Student: How does a small protein grip a site where greasy side chains sit among charged ones? The target is the Vibrio [ribosomal protein bS18]-alanine N-acetyltransferase, with this sequence: MRDLTSRGACHQVMLVDQQVVGYFYAQNIVGEVTLLNIAIDPAQQGKGYGQQLLQHFIALCEQQKAESAWLEVRESNQRAFALYQRAGFNEIDRRVNYYPVAKGKSEDAIIMSYLFL

The starting design is a 65-residue minibinder: MKYTEEDLRILEELLEEAKGIDSEDRREFEELIERIRRNGGYDDEETRRRLKKVAVIIIFFLKNQ

This is the structural model for those sequences.
Amino acid sequence: MRDLTSRGACHQVMLVDQQVVGYFYAQNIVGEVTLLNIAIDPAQQGKGYGQQLLQHFIALCEQQKAESAWLEVRESNQRAFALYQRAGFNEIDRRVNYYPVAKGKSEDAIIMSYLFL
Amino acid sequence: MKYTEEDLRILEELLEEAKGIDSEDRREFEELIERIRRNGGYDDEETRRRLKKVAVIIIFFLKNQ
């Protein structure tokens, strides 16, 4: 069985002063690049690194000649949603009750896309 | 856009890996691939938009397993 995570997979680590401050993991399937995970070390947050790492992801997509980039974000994560909107991502859909948040409770996922010119 | 047979096989492999996906999403993905095949590998704007969305749903499903 072929592991899906090996097909079109790309991961990048962001270093500042030789220390890892964050990373992303993405997958390119037939010109559609999905940002599977993006994270900044909690100790390094609030320094603009999230925006920088996201811009690097966008540049990688351009380098790969992607048609679109995609991500999903918890509806409660308004800071990340705003960051993605400022970078040029648009909300395309919502997946109702997709993320569990507590026993018997869930929240929606917002699916966003970025269209390359 | 024109999808090669290799492109379509990649999409079908993605669906095969997502055994537990919602049956409506599976049916839609299969129908869109078949529509593209009937059209000689070419999509139209509606088919492309729908296929991209369902493909991404499948990828996120596999990520969250």

Tutor: It has to cover nonpolar surface without stranding charges away from water. The target's strands present I29, T34, L36, W70 and Y98 alongside charged E32, E72, D93 and R95, with L4, R7, V30 and E67 in a neighboring helix and loops. The binder meets them mainly with helices 1 and 3. All structures and binding changes here are computed predictions, not lab measurements. Each trial mutates the working design, meaning the best binder so far.

Student: Does K52→R + K63→E outperform the starting design?

Tutor: No, it is predicted to underperform. In helix 3, K52 forms salt bridges with target E32 and E67, while K63 hydrogen-bonds to the backbone of target L36. The variant has no reliable placement. Glutamate cannot donate a hydrogen bond as lysine does, a plausible cost, though the arginine could also contribute.

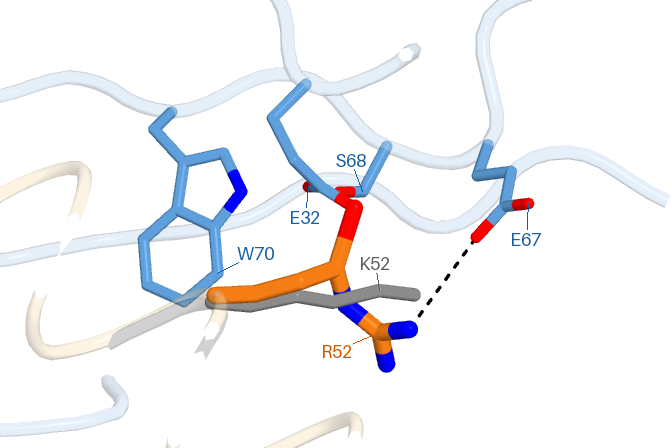
K52→R near target E32, E67 and W70, with the old side chain gray, the new one orange and target residues blue. Dashes in these pictures mark polar contacts in a single prediction; the text follows the consensus of the predictions, so the two can differ.

Student: Verdict on I10→V + F60→L?

Tutor: Detrimental, by prediction. I10 in helix 1 rests against target R7, and F60 in helix 3 covers target T34, L71 and E72. Both replacements are smaller and may fill the interface less well, but the docking is too uncertain to tell.

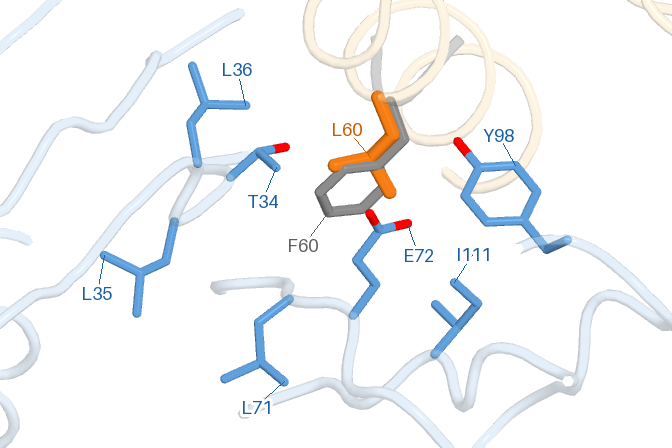
F60→L near target T34, L71, E72 and Y98.

Student: What's the binding verdict on D7→R + V56→I?

Tutor: Unfavorable: weaker predicted binding. D7 in helix 1 touches target V30, and V56 in helix 3 lies on target W70. One mutation reverses a charge and the other adds bulk. With no trustworthy arrangement to inspect, neither can be singled out.

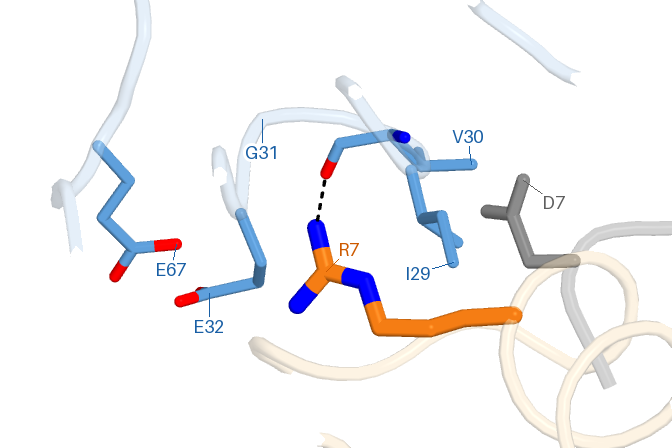
D7→R near target I29, V30 and E32.

Student: Does I33→L outperform the working design?

Tutor: Yes, it is predicted to, and it is carried forward. Neither side chain at this helix 2 position makes lasting contact with the target. However, binder K53 and F60 now reach target W70, while binder L14 slips from target L4. Leucine may alter how the binder's helices settle together.

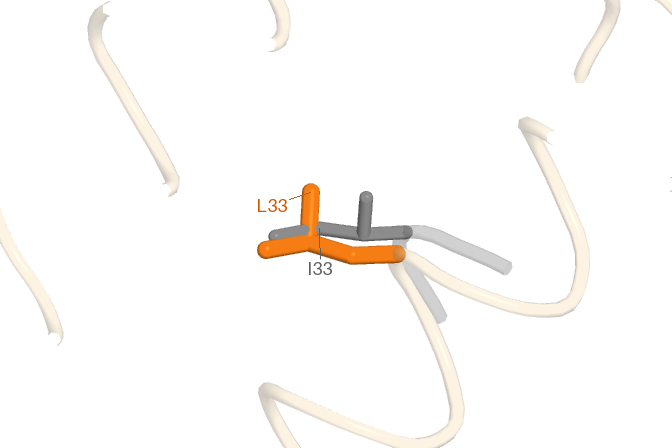
I33→L, with no target residue close enough to draw.

Student: Verdict on F60→L alone?

Tutor: Detrimental in the prediction. The phenylalanine spans target T34, W70, L71, E72 and I111, whereas leucine keeps only T34 and E72. Binder K53 also leaves target W70. In this version of the binder, the ring's reach seems useful.

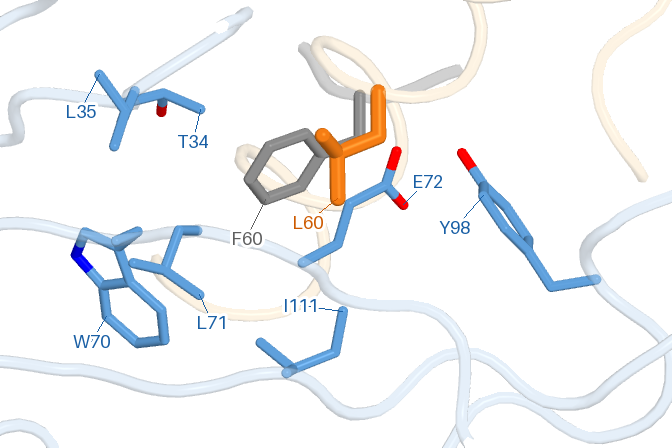
F60→L near target T34, W70, E72 and I111.

Student: What's the binding verdict on K53→Y?

Tutor: Favorable: stronger predicted binding, so Y53 stays. This helix 3 lysine touches target W70 and pairs with target D93. Tyrosine gives up the salt bridge but lies against both residues and hydrogen-bonds to D93, while binder I57 gains target I111. A ring with a polar tip seems well suited to an aromatic neighbor beside an acid.

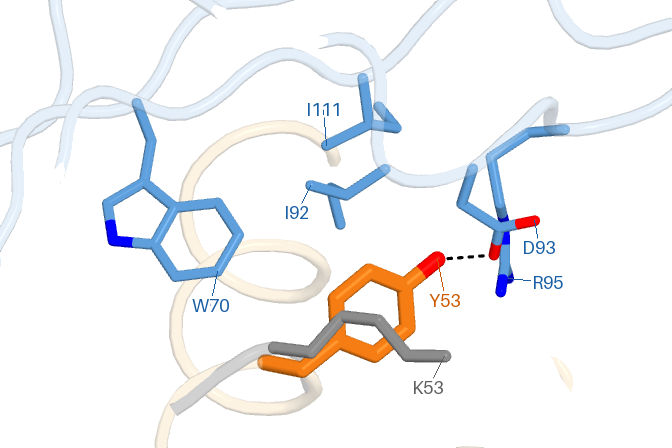
K53→Y near target W70, D93, R95 and I111.

Student: Does L14→F + Y53→W + F60→W outperform the working design?

Tutor: No, it is predicted to underperform by a wide margin. L14 in helix 1 only grazes target L4, but Y53 and F60 are both well seated against target W70. Enlarging them all leaves no credible binding position. Crowding is possible, as is the cost of losing the tyrosine hydroxyl.

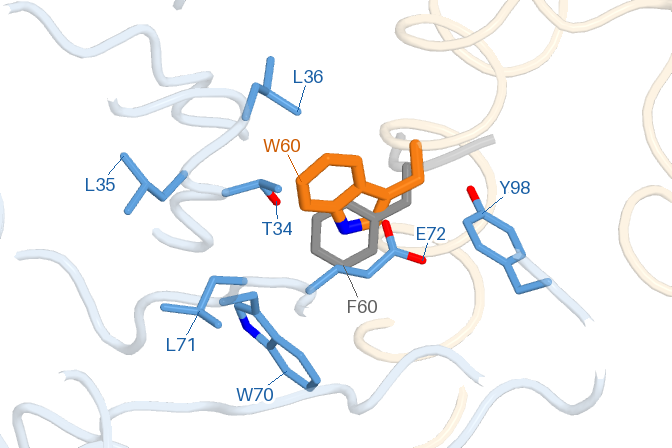
F60→W near target T34, W70, E72 and Y98.

Student: Verdict on I10→M?

Tutor: Detrimental, as computed. Methionine touches target R7 and I29 just as isoleucine does, so the contacts don't explain it. A flexible chain may simply fit less snugly than a branched one.

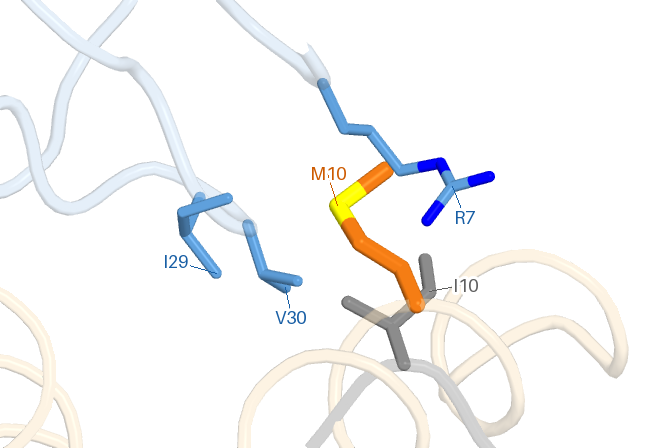
I10→M near target R7, I29 and V30.

Student: What's the binding verdict on I10→V + E17→L + Y53→A?

Tutor: Unfavorable: much weaker predicted binding. The mutations shorten the side chain against target R7 and I29, remove the charge on helix 1 beside target L4, and strip away the ring at target W70 and D93. The variant cannot be placed with confidence. Losing tyrosine is a natural suspect, but it isn't isolated.

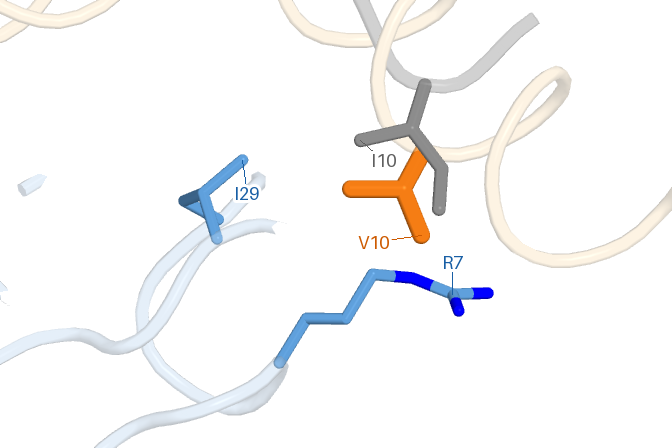
I10→V near target R7 and I29.

Student: Does M1→K + I36→V outperform the working design?

Tutor: Yes, it is expected to, and both are kept. Neither the binder's first residue nor position 36 in helix 2 holds onto the target, before or after. Elsewhere, binder I10 gains target V30, and binder F61 gains a backbone hydrogen bond with target Y98. The effect looks indirect.

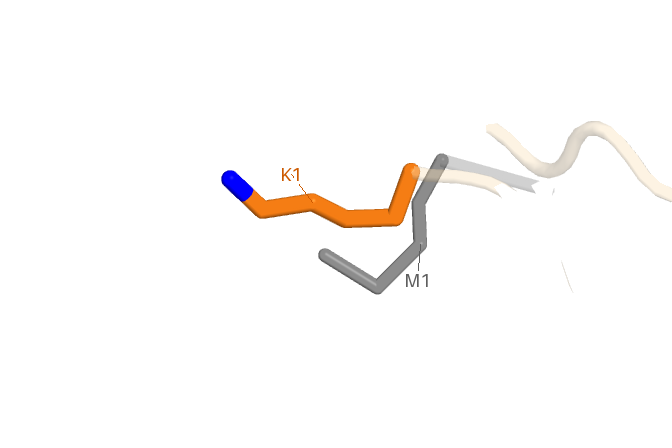
M1→K, with no target residue close enough to draw.

Student: Verdict on D44→N + V54→L + F60→L?

Tutor: Beneficial, by prediction, and the set joins the working design. Position 44 in a loop and position 54 in helix 3 make no sustained target contact. L60 again keeps only target T34 and E72. But binder R48 gains a salt bridge with target E67, and binder K52 hydrogen-bonds to the backbone of target V30, although binder E45 also approaches the like-charged E67. Since F60→L hurts alone in an earlier design, its companions or the changed background may compensate by reseating helix 3.

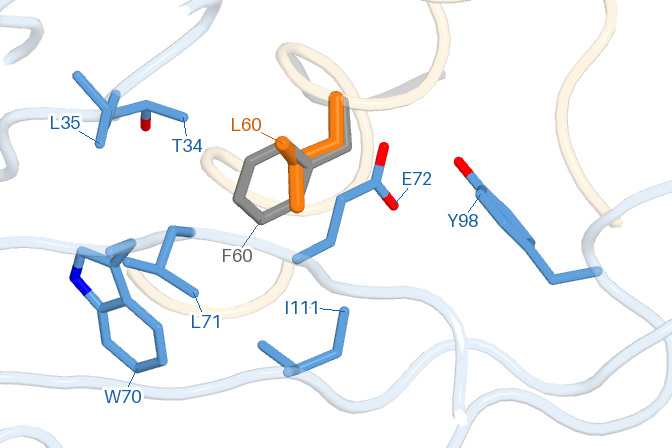
F60→L near target T34, W70, L71 and E72.

Student: What's the binding verdict on K1→M?

Tutor: Indifferent: no real change in predicted binding, so K1 remains. Neither residue engages the target steadily, and binder I57 loses target I111 without evident cost. This hints that I36→V matters more in the earlier pair.

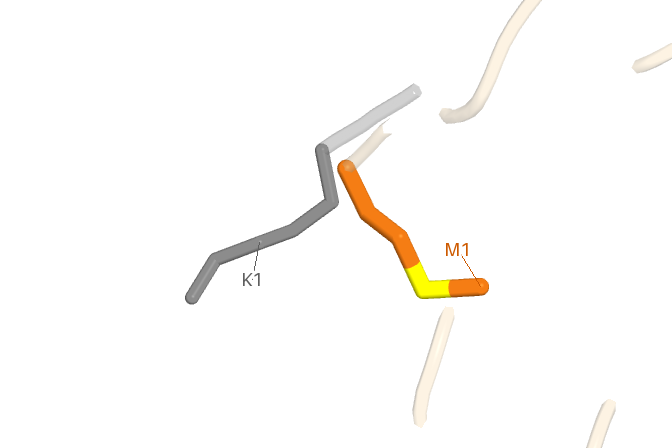
K1→M, with no target residue close enough to draw.

Student: Does I10→G + L11→R + L14→A outperform the working design?

Tutor: No, it is predicted to fall far short. These residues form helix 1's nonpolar face: I10 on target R7 and I29, L11 on target V30, and L14 on target L4. No dependable complex emerges. The mutations remove greasy surface and add a charge, and glycine may also loosen the helix.

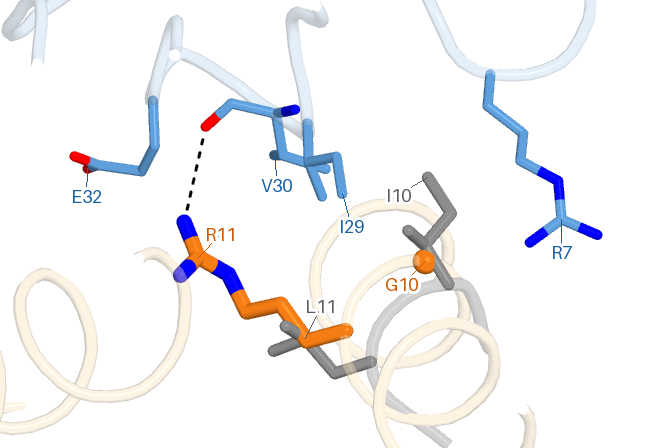
I10→G + L11→R near target R7, I29 and V30.

Student: Verdict on R9→E + Y53→W?

Tutor: Strongly detrimental in the prediction. Position 9 in helix 1 goes from no stable contact to brushing target R7. Tryptophan still covers target W70 and D93 and adds I111, but lacks the hydrogen bonds that Y53 now makes to target D93 and R95. Salt bridges from binder E6 to target R7 and binder D25 to target R95 also vanish. Extra ring surface may be a poor trade for polar bonds, though the charge reversal could share the blame.

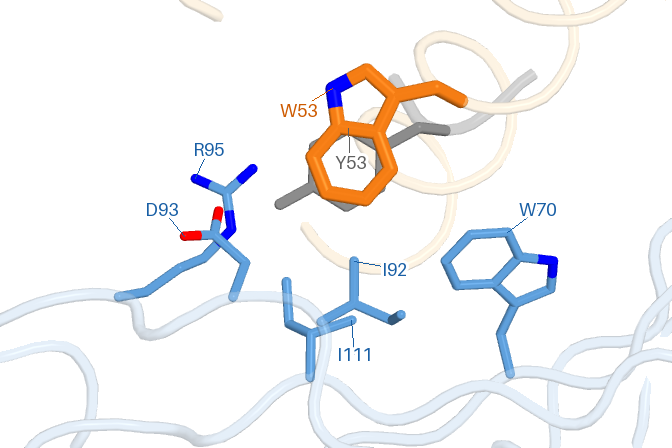
Y53→W near target W70, D93, R95 and I111.

Student: What's the binding verdict on E13→A + I57→L?

Tutor: Indifferent: predicted binding is about the same, and neither is kept. In helix 1, E13 touches target R2 and pairs with target R7. Alanine instead meets target L4, which binder E17 loses. In helix 3, leucine retains isoleucine's contact with target R95 but not I111. That salt bridge seems dispensable, unless the changes offset each other.

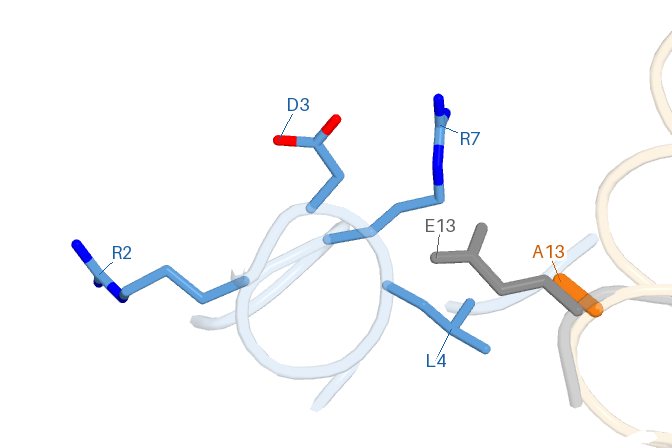
E13→A near target R2, L4 and R7.

Student: Does L14→A outperform the working design?

Tutor: No, it is predicted to underperform. Alanine still touches target L4, but offers less surface than leucine. Farther away, binder K52 loses its contact and backbone hydrogen bond with target V30, so L14 may help set the angle of the whole binder.

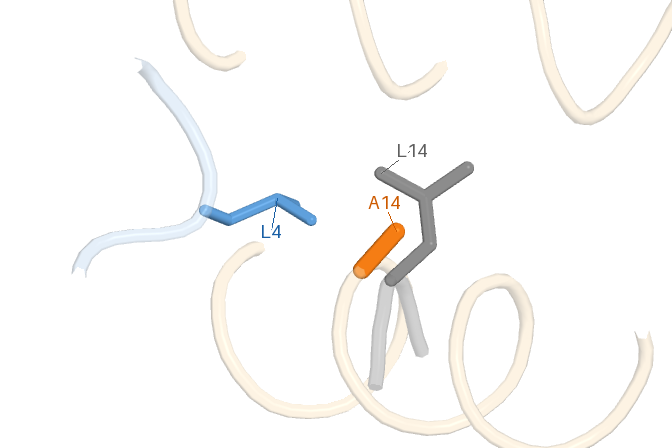
L14→A beside target L4.

Student: Verdict on D7→Q + I57→T?

Tutor: Detrimental, as computed. Glutamine keeps aspartate's contact with target V30, but threonine only skims target R95 and I111, which isoleucine covers. Binder K1 takes up a salt bridge with target E67 as binder R48 loses its own, and K52's backbone hydrogen bond goes. The smaller, more polar residue at 57 is a plausible cause, though untested alone.

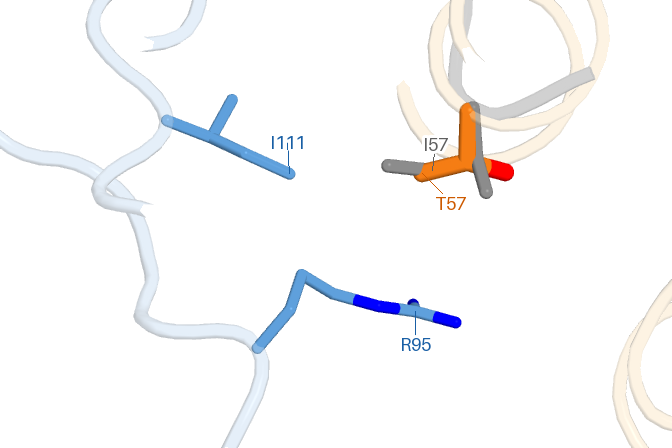
I57→T near target R95 and I111.

Student: What's the binding verdict on I10→F + L14→M + Y53→S?

Tutor: Unfavorable: far weaker predicted binding. F10 adds target L4 to the contacts with R7 and I29, but M14 only brushes L4 and I29, and binder L11 leaves target V30. Serine scarcely reaches target W70 and loses the hydrogen bonds to target D93 and R95. A hydroxyl probably needs the ring's length to be useful here, although helix 1 is disturbed too.

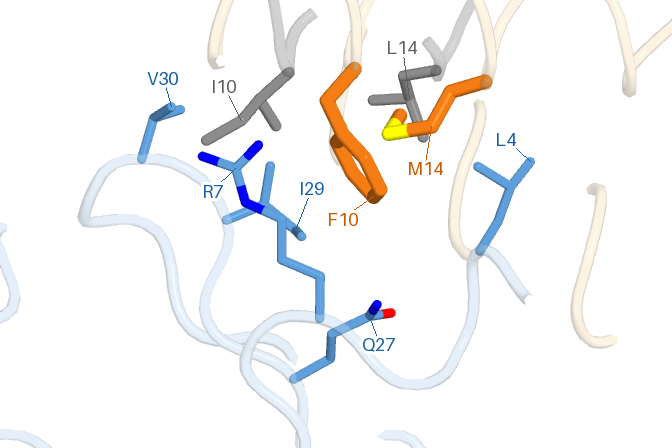
I10→F + L14→M near target L4, R7, I29 and V30.

Student: Does K1→M + L51→V outperform the working design?

Tutor: Yes, it is predicted to, and both are kept. Neither position 1 nor position 51 in helix 3 has a steady target contact either way. Because K1→M alone is neutral, L51→V is the likelier source. The contacts don't explain the gain, since the only change is a lost salt bridge between binder E6 and target R7.

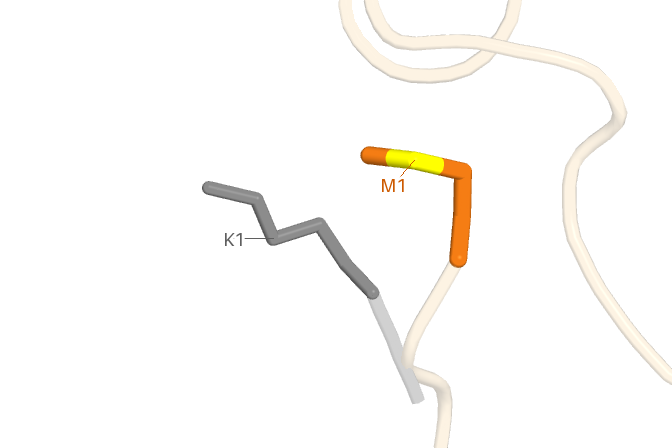
K1→M, with no target residue close enough to draw.

Student: Which design comes out best overall?

Tutor: That one, which carries I33→L + I36→V + D44→N + L51→V + K53→Y + V54→L + F60→L relative to the start. It has a confidently modelled interface and is predicted to bind far better than the starting design. Its sequence is: MKYTEEDLRILEELLEEAKGIDSEDRREFEELLERVRRNGGYDNEETRRRVKYLAVIIILFLKNQ

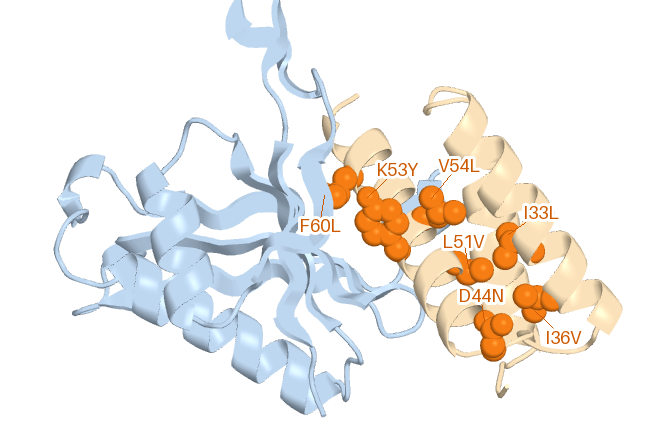
The final complex, with the target pale blue, the binder pale orange and side chains that differ from the start as orange spheres.

Student: So what does this target want from a binder?

Tutor: On helix 3, the predictions favor tyrosine at 53, with its ring on target W70 and its hydroxyl toward target D93 and R95. Around it, they favor nonpolar side chains: V56 on target W70, isoleucine or perhaps leucine at 57 on target R95, and I59 on target I29 and T34. Position 60 covers target T34 and E72 with phenylalanine or leucine, depending on the rest of the binder.

The favored design meets the target's acids with positive charges: binder R48 and K52 at target E67, K52 also at target E32, and K63 at target E72. Binder N64 hydrogen-bonds to target E72 and Y98, and binder D25 pairs with target R95, though these are not tested separately. On helix 1, the predictions favor medium-sized aliphatic residues, I10, L11 and L14, over target I29, V30 and L4.

They disfavor methionine at 10 and alanine at 14, as well as combinations that replace Y53, strip helix 1's nonpolar face, add several larger rings or reverse the charge at 7 or 63. Positions off the interface also deserve attention, since several predicted gains involve only residues with no steady target contact.